Variants of a minibinder against a LuxR family regulator

The starting design is a helical minibinder of 77 residues with no well-defined predicted position on its target, a two component transcriptional regulator of the LuxR family from Bacteroidota. Every structure and effect reported here comes from prediction, not measurement.

Target sequence: MDVFIIDDHPIVLQGLKNLLESREGIRVTGIFDQADSALAALDSHIPEVMLMDINLPDISGVTLCQQVKQAHPEIRVVALSIHNERSVIMSMLQSGASGYVLKNAIGDDIVAALQAAMEGQIYLCAETQKALNEAPGTEPKEIPRLTRREKEILELIGQGYTTQQIAAELFISTHTVESHRKNLKEKFGVPNTATVVRMAAELGLMR

Starting design: SKEELYREDDEFFRQYLIYAYRLERMEKRGASKEDLLKVLDEFYDFMNKEYAGAKGLETVKKFINAYRKELEDYFNQ

Each round changes the incumbent, meaning the best binder so far.

Round 1 makes Asp10Ser and Glu24Asp in the binder's first helix, where neither residue has assignable contacts. Introducing them decreases predicted affinity, so the start remains the incumbent. The variant is not reliably placed either, leaving the decline unexplained.

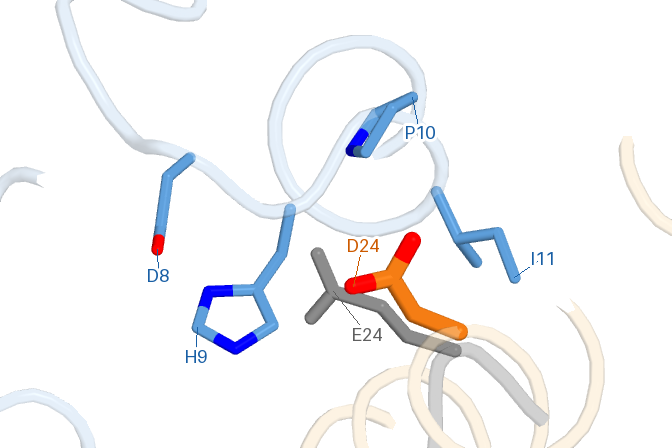
Glu24Asp, with the old side chain gray, the new one orange, and target Asp8, His9, Pro10 and Ile11 blue. The close-ups each come from a single predicted structure, whose polar contacts are dashed; the text follows the consensus of the predictions, so the two can differ.

Round 2 pairs Glu24Pro with Phe63Leu in the third helix, again with no known contacts to go on. The takeaway is that predicted binding deteriorates, and both are dropped. Placement stays uncertain, though proline, which lacks a backbone amide hydrogen, may disrupt the first helix.

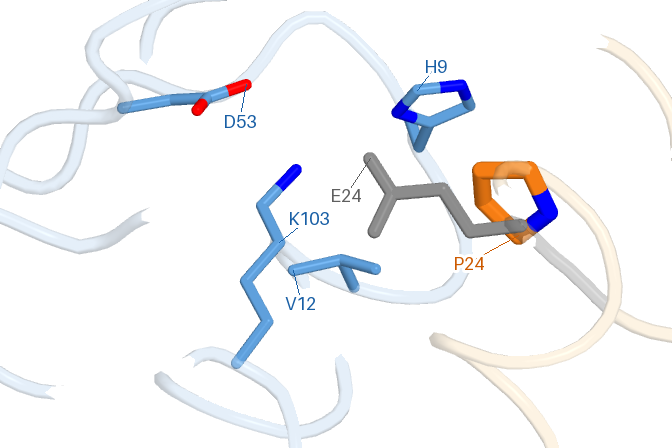
Glu24Pro with target His9, Val12, Asp53 and Lys103.

Round 3 tries Leu17Arg, putting a charge in place of a first-helix leucine whose partners are undefined. When it is introduced, the complex is predicted to be weaker, and the leucine stays. There is still no dependable pose to explain why.

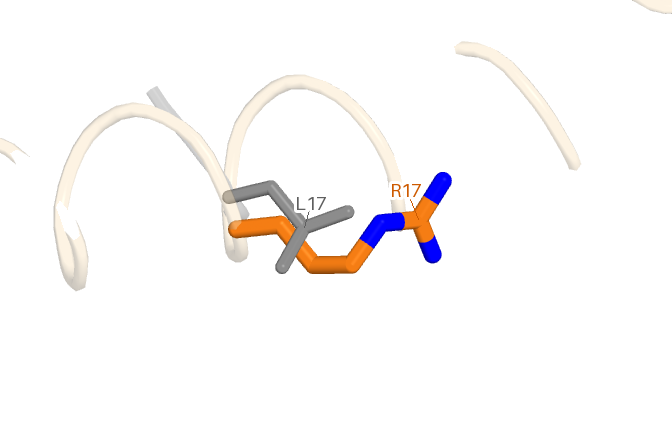
Leu17Arg, with no target residue near enough to draw.

Round 4 revisits two of these positions with Leu17Phe and Phe63Asn. Carrying both, the binder is greatly improved in predicted binding and becomes the incumbent. It now docks clearly, with Phe17 against target Gly15, Leu16 and Leu19, and Asn63 against target Gln14. The ring probably fills the space that glycine leaves on the target helix, a nonpolar spot ill suited to arginine, while asparagine suits a polar neighbour. Neither change can be credited alone.

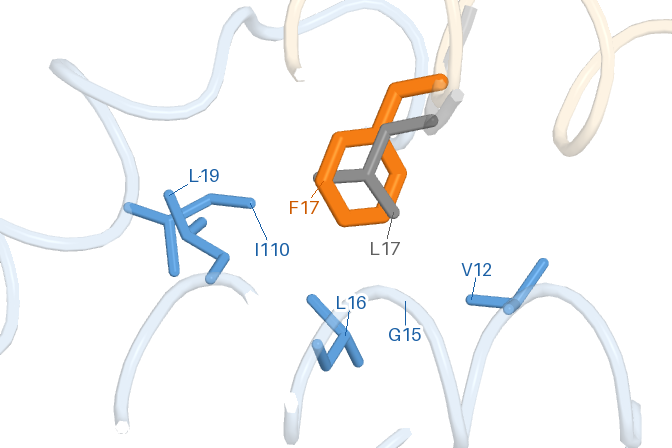
Leu17Phe with target Val12, Gly15, Leu16, Leu19 and Ile110.

Round 5 makes Tyr16Trp and Ala20Thr in the first helix. Both old residues rest on target Ile11, and the tyrosine also hydrogen bonds to its backbone and covers target Gly15. The mutant should bind far less avidly than the incumbent and is set aside. It has no settled pose, perhaps because tryptophan cannot reproduce the hydroxyl's bond, or because the larger side chains crowd a close fit.

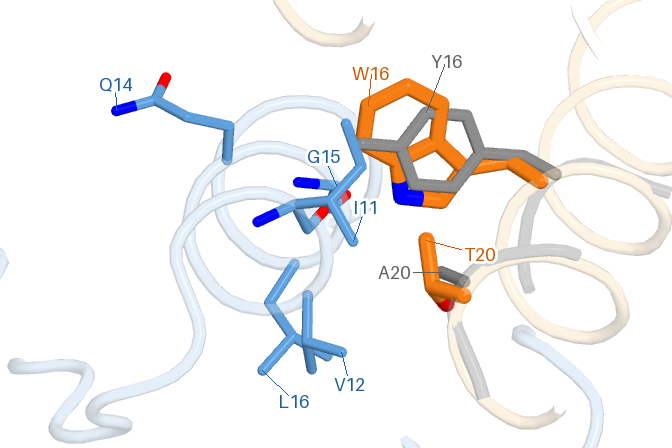
Tyr16Trp and Ala20Thr with target Ile11, Val12, Gln14, Gly15 and Leu16.

Round 6 tests Tyr67Gln in the third helix, where the tyrosine hydrogen bonds to target His9 and lies against it and Pro10. Introducing glutamine sharply decreases predicted affinity, so the tyrosine is kept. Gln67 only grazes target Pro10, and new contacts from binder Glu27 to target His9 and binder Lys28 to target Asp8 do not compensate. The site seems to need tyrosine's reach and broad ring.

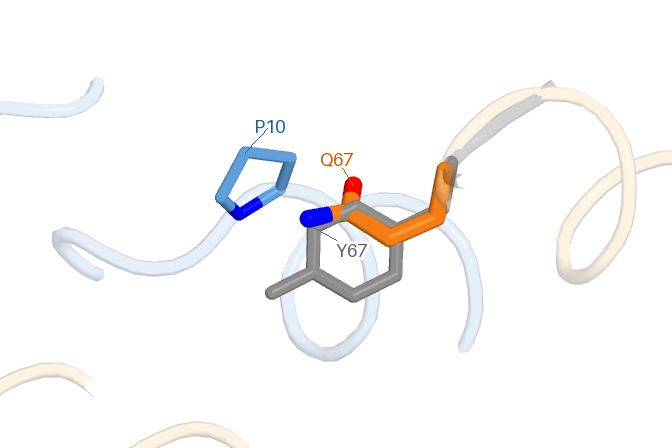
Tyr67Gln with target Pro10.

Round 7 makes Tyr21Trp, enlarging a first-helix ring that touches target Val12, Lys103 and Asn104. Predicted binding holds about steady, and the incumbent stands. Tryptophan keeps those partners and hydrogen bonds to the backbone of target Ala105, while binder Tyr67 replaces Phe43 against target Ile11. The gains and losses may cancel.

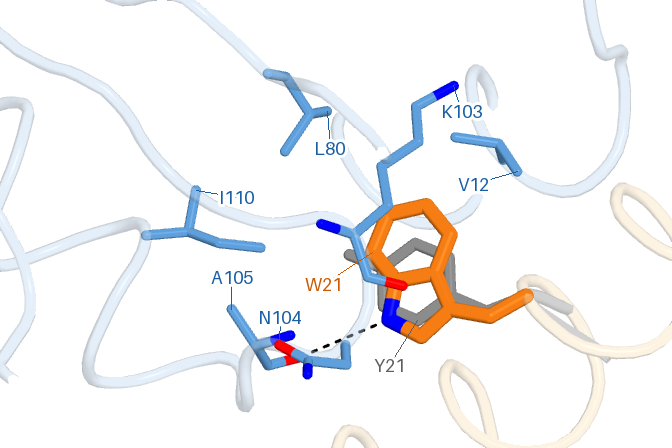
Tyr21Trp with target Val12, Lys103, Asn104 and Ala105.

Round 8 places Gly56Gln in the third helix, at a position with no consistent target contact. With this change the modelled complex is tighter, and the variant becomes the incumbent. Gln56 merely brushes target Asn18 and Ser22, so the benefit may come from replacing a flexible glycine with a better helix former.

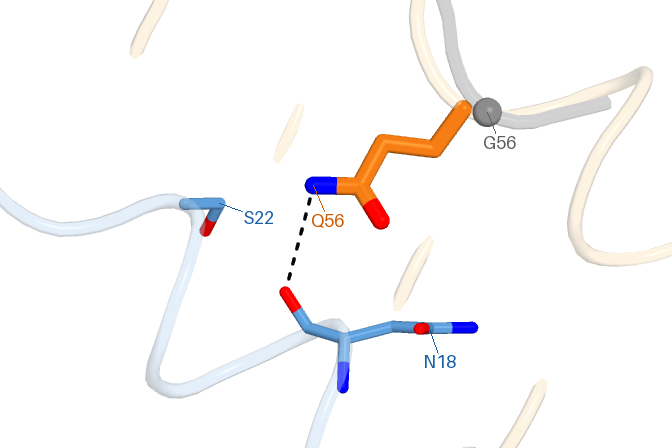
Gly56Gln with target Asn18 and Ser22.

Round 9 combines Phe13Ile and Arg14Lys in the first helix. The phenylalanine spans target Asn18, Leu19 and Ser22, and the arginine leans on target Ile106. Carrying the pair, the binder is severely impaired in predicted binding, and neither is kept. Lys14 still meets target Ile106, but Ile13 reaches only target Leu19. Despite added contacts elsewhere, losing the ring's coverage is a plausible cause, though the lysine may contribute.

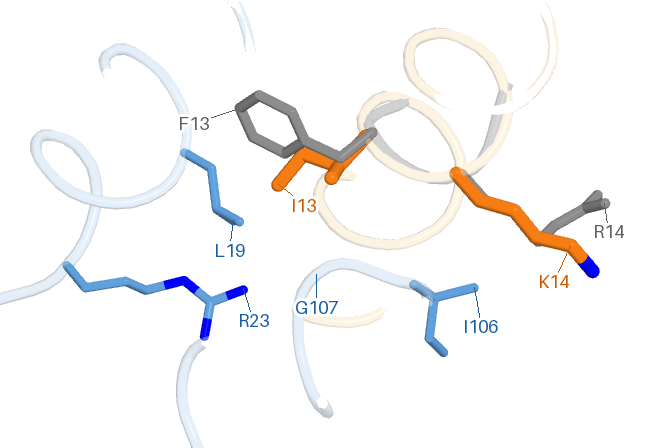
Phe13Ile and Arg14Lys with target Leu19, Arg23, Ile106 and Gly107.

Round 10 makes Tyr21Thr and Glu70Leu. The tyrosine sits on target Val12, Lys103 and Asn104, while the third-helix glutamate skims target Pro10. This mutant should bind more avidly and takes over as incumbent. Thr21 touches target Ile82, Lys103 and Asn104, hydrogen bonding to the Asn104 backbone, and Leu70 settles on target Pro10. The binder also shifts: its Arg14 forms a salt bridge with target Asp108, its Asp10 escapes that same negative charge, and its Tyr6 bonds to the backbone of target Glu24. Some packing is lost, but a smaller residue against the loops, a nonpolar partner for proline, or both may allow better seating.

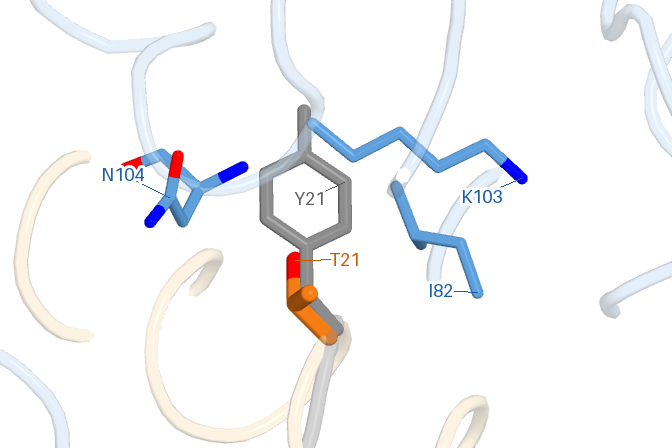
Tyr21Thr with target Ile82, Lys103 and Asn104.

Round 11 joins Ala20Gly with Phe46Leu. The alanine lightly touches target His9, Ile11 and Val12, and the second-helix phenylalanine has no lasting target contact. Introducing both greatly decreases predicted affinity, and they are discarded. The binder loses its defined position. Glycine may loosen the first helix, or leucine may underfill the binder's own core.

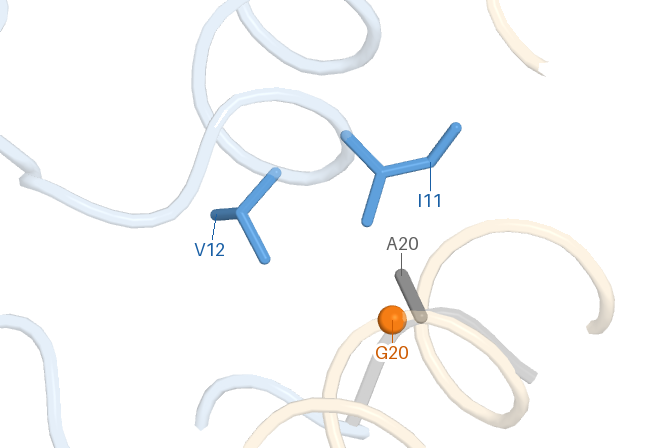
Ala20Gly with target Ile11 and Val12.

Round 12 reverses a first-helix charge with Arg25Glu, where the arginine lies against target Ile82. The upshot is that computed binding hardly moves, and the incumbent is retained. Glu25 only just reaches that isoleucine, suggesting that neither this contact nor the charge matters much.

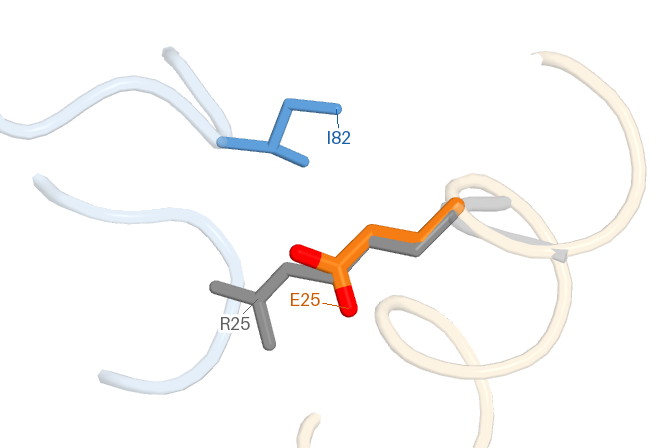
Arg25Glu with target Ile82.

Round 13 makes Glu27Gln and Glu42Ala. The first glutamate hydrogen bonds to target His9, while the other, in the second helix, has no regular target partner. When both are changed, the predicted complex is essentially no different, and neither change is adopted. Gln27 preserves the hydrogen bond, which apparently needs no charge.

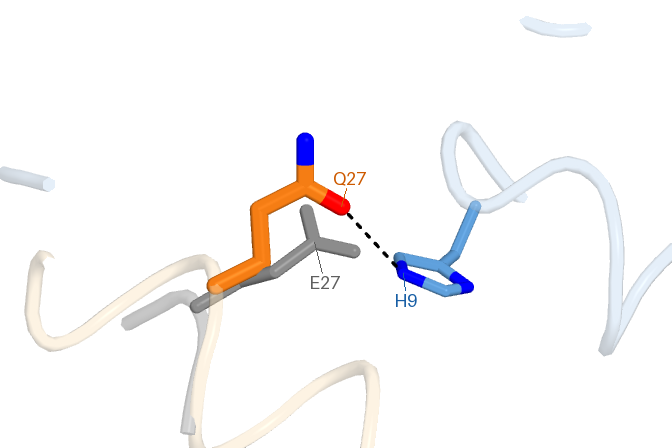
Glu27Gln with target His9.

Round 14 tries Gln15Trp and Tyr16Asp. The glutamine has no stable target contact, whereas the tyrosine engages target Ile11 and Gly15. Carrying these, the binder is expected to bind far more weakly, so the incumbent stays. No reliable pose remains. Aspartate is probably too short and too charged for this nonpolar patch, although the tryptophan's effect cannot be separated.

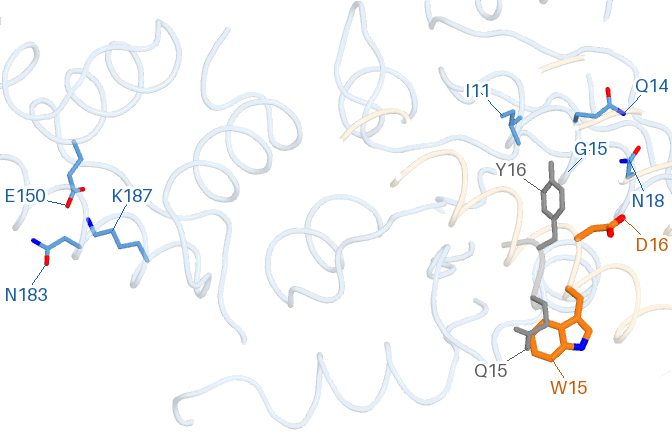
Tyr16Asp and Gln15Trp with target residues including Ile11, Gln14, Gly15 and Asn18.

Round 15 makes Asp9Met at a first-helix position in glancing contact with target Ser22. The mutant should bind about as the incumbent does and is not carried forward. Methionine lies more fully against the serine, but covering a small polar residue likely earns little.

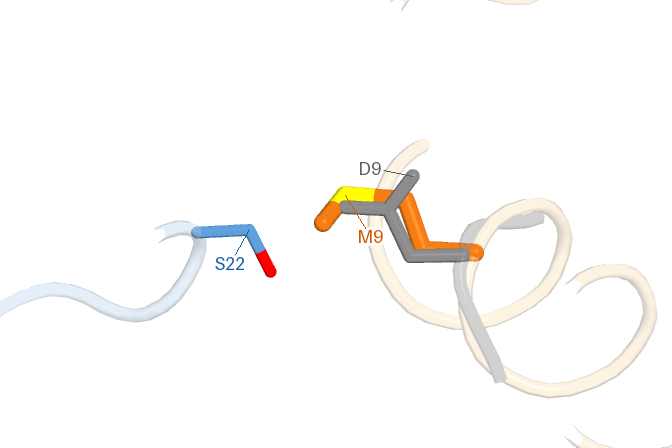
Asp9Met with target Ser22.

Round 16 combines Tyr16Leu, at the contact with target Ile11 and Gly15, and Arg25Val, at the contact with target Ile82. Introducing them steeply decreases predicted affinity, and the incumbent is unchanged. The variant cannot be placed with confidence. Since binder position 25 tolerates glutamate, losing the tyrosine's ring and hydroxyl is the likelier cause, though valine is also a poor helix former.

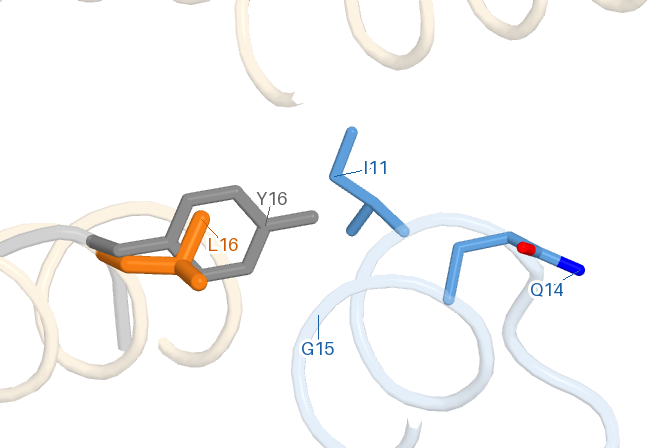
Tyr16Leu with target Ile11, Gln14 and Gly15.

The best design overall is the round 10 variant, which carries Leu17Phe, Tyr21Thr, Gly56Gln, Phe63Asn and Glu70Leu. It has a confidently modelled interface and is predicted to bind far better than the start.

Final design: SKEELYREDDEFFRQYFIYATRLERMEKRGASKEDLLKVLDEFYDFMNKEYAGAKQLETVKKNINAYRKLLEDYFNQ

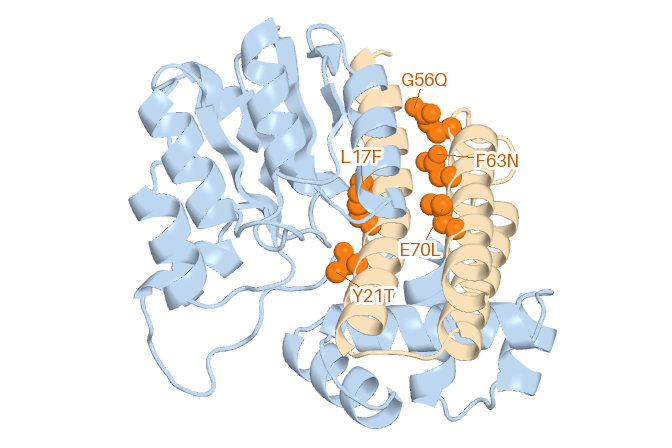
The whole final complex, with the target pale blue, the binder pale orange and side chains that differ from the start as orange spheres.

Against this target, the predictions favor a binder that lays aromatic side chains along the target helix running from Pro10 to Ser22. In the best design, binder Phe17 covers target Val12, Gly15, Leu16 and Ile106, and binder Phe13 covers target Asn18 and Leu19. Tyrosines at binder positions 16 and 67 combine packing with hydrogen bonds, to the target's Ile11 backbone and His9 respectively. Of these aromatic positions, only 67 has its ring tested by a lone change.

Around that core, the favored binder has a small alanine at 20, threonine at 21 against the target loops, polar asparagine at 63, leucine at 70 on target Pro10, and arginine at 14 paired with target Asp108. Binder positions 9, 25, 27 and 42 each accept a substitution with little predicted effect. The predictions argue against replacing the interface aromatics, putting arginine at 17, and probably against resizing position 20 or placing glycine or proline within the helices.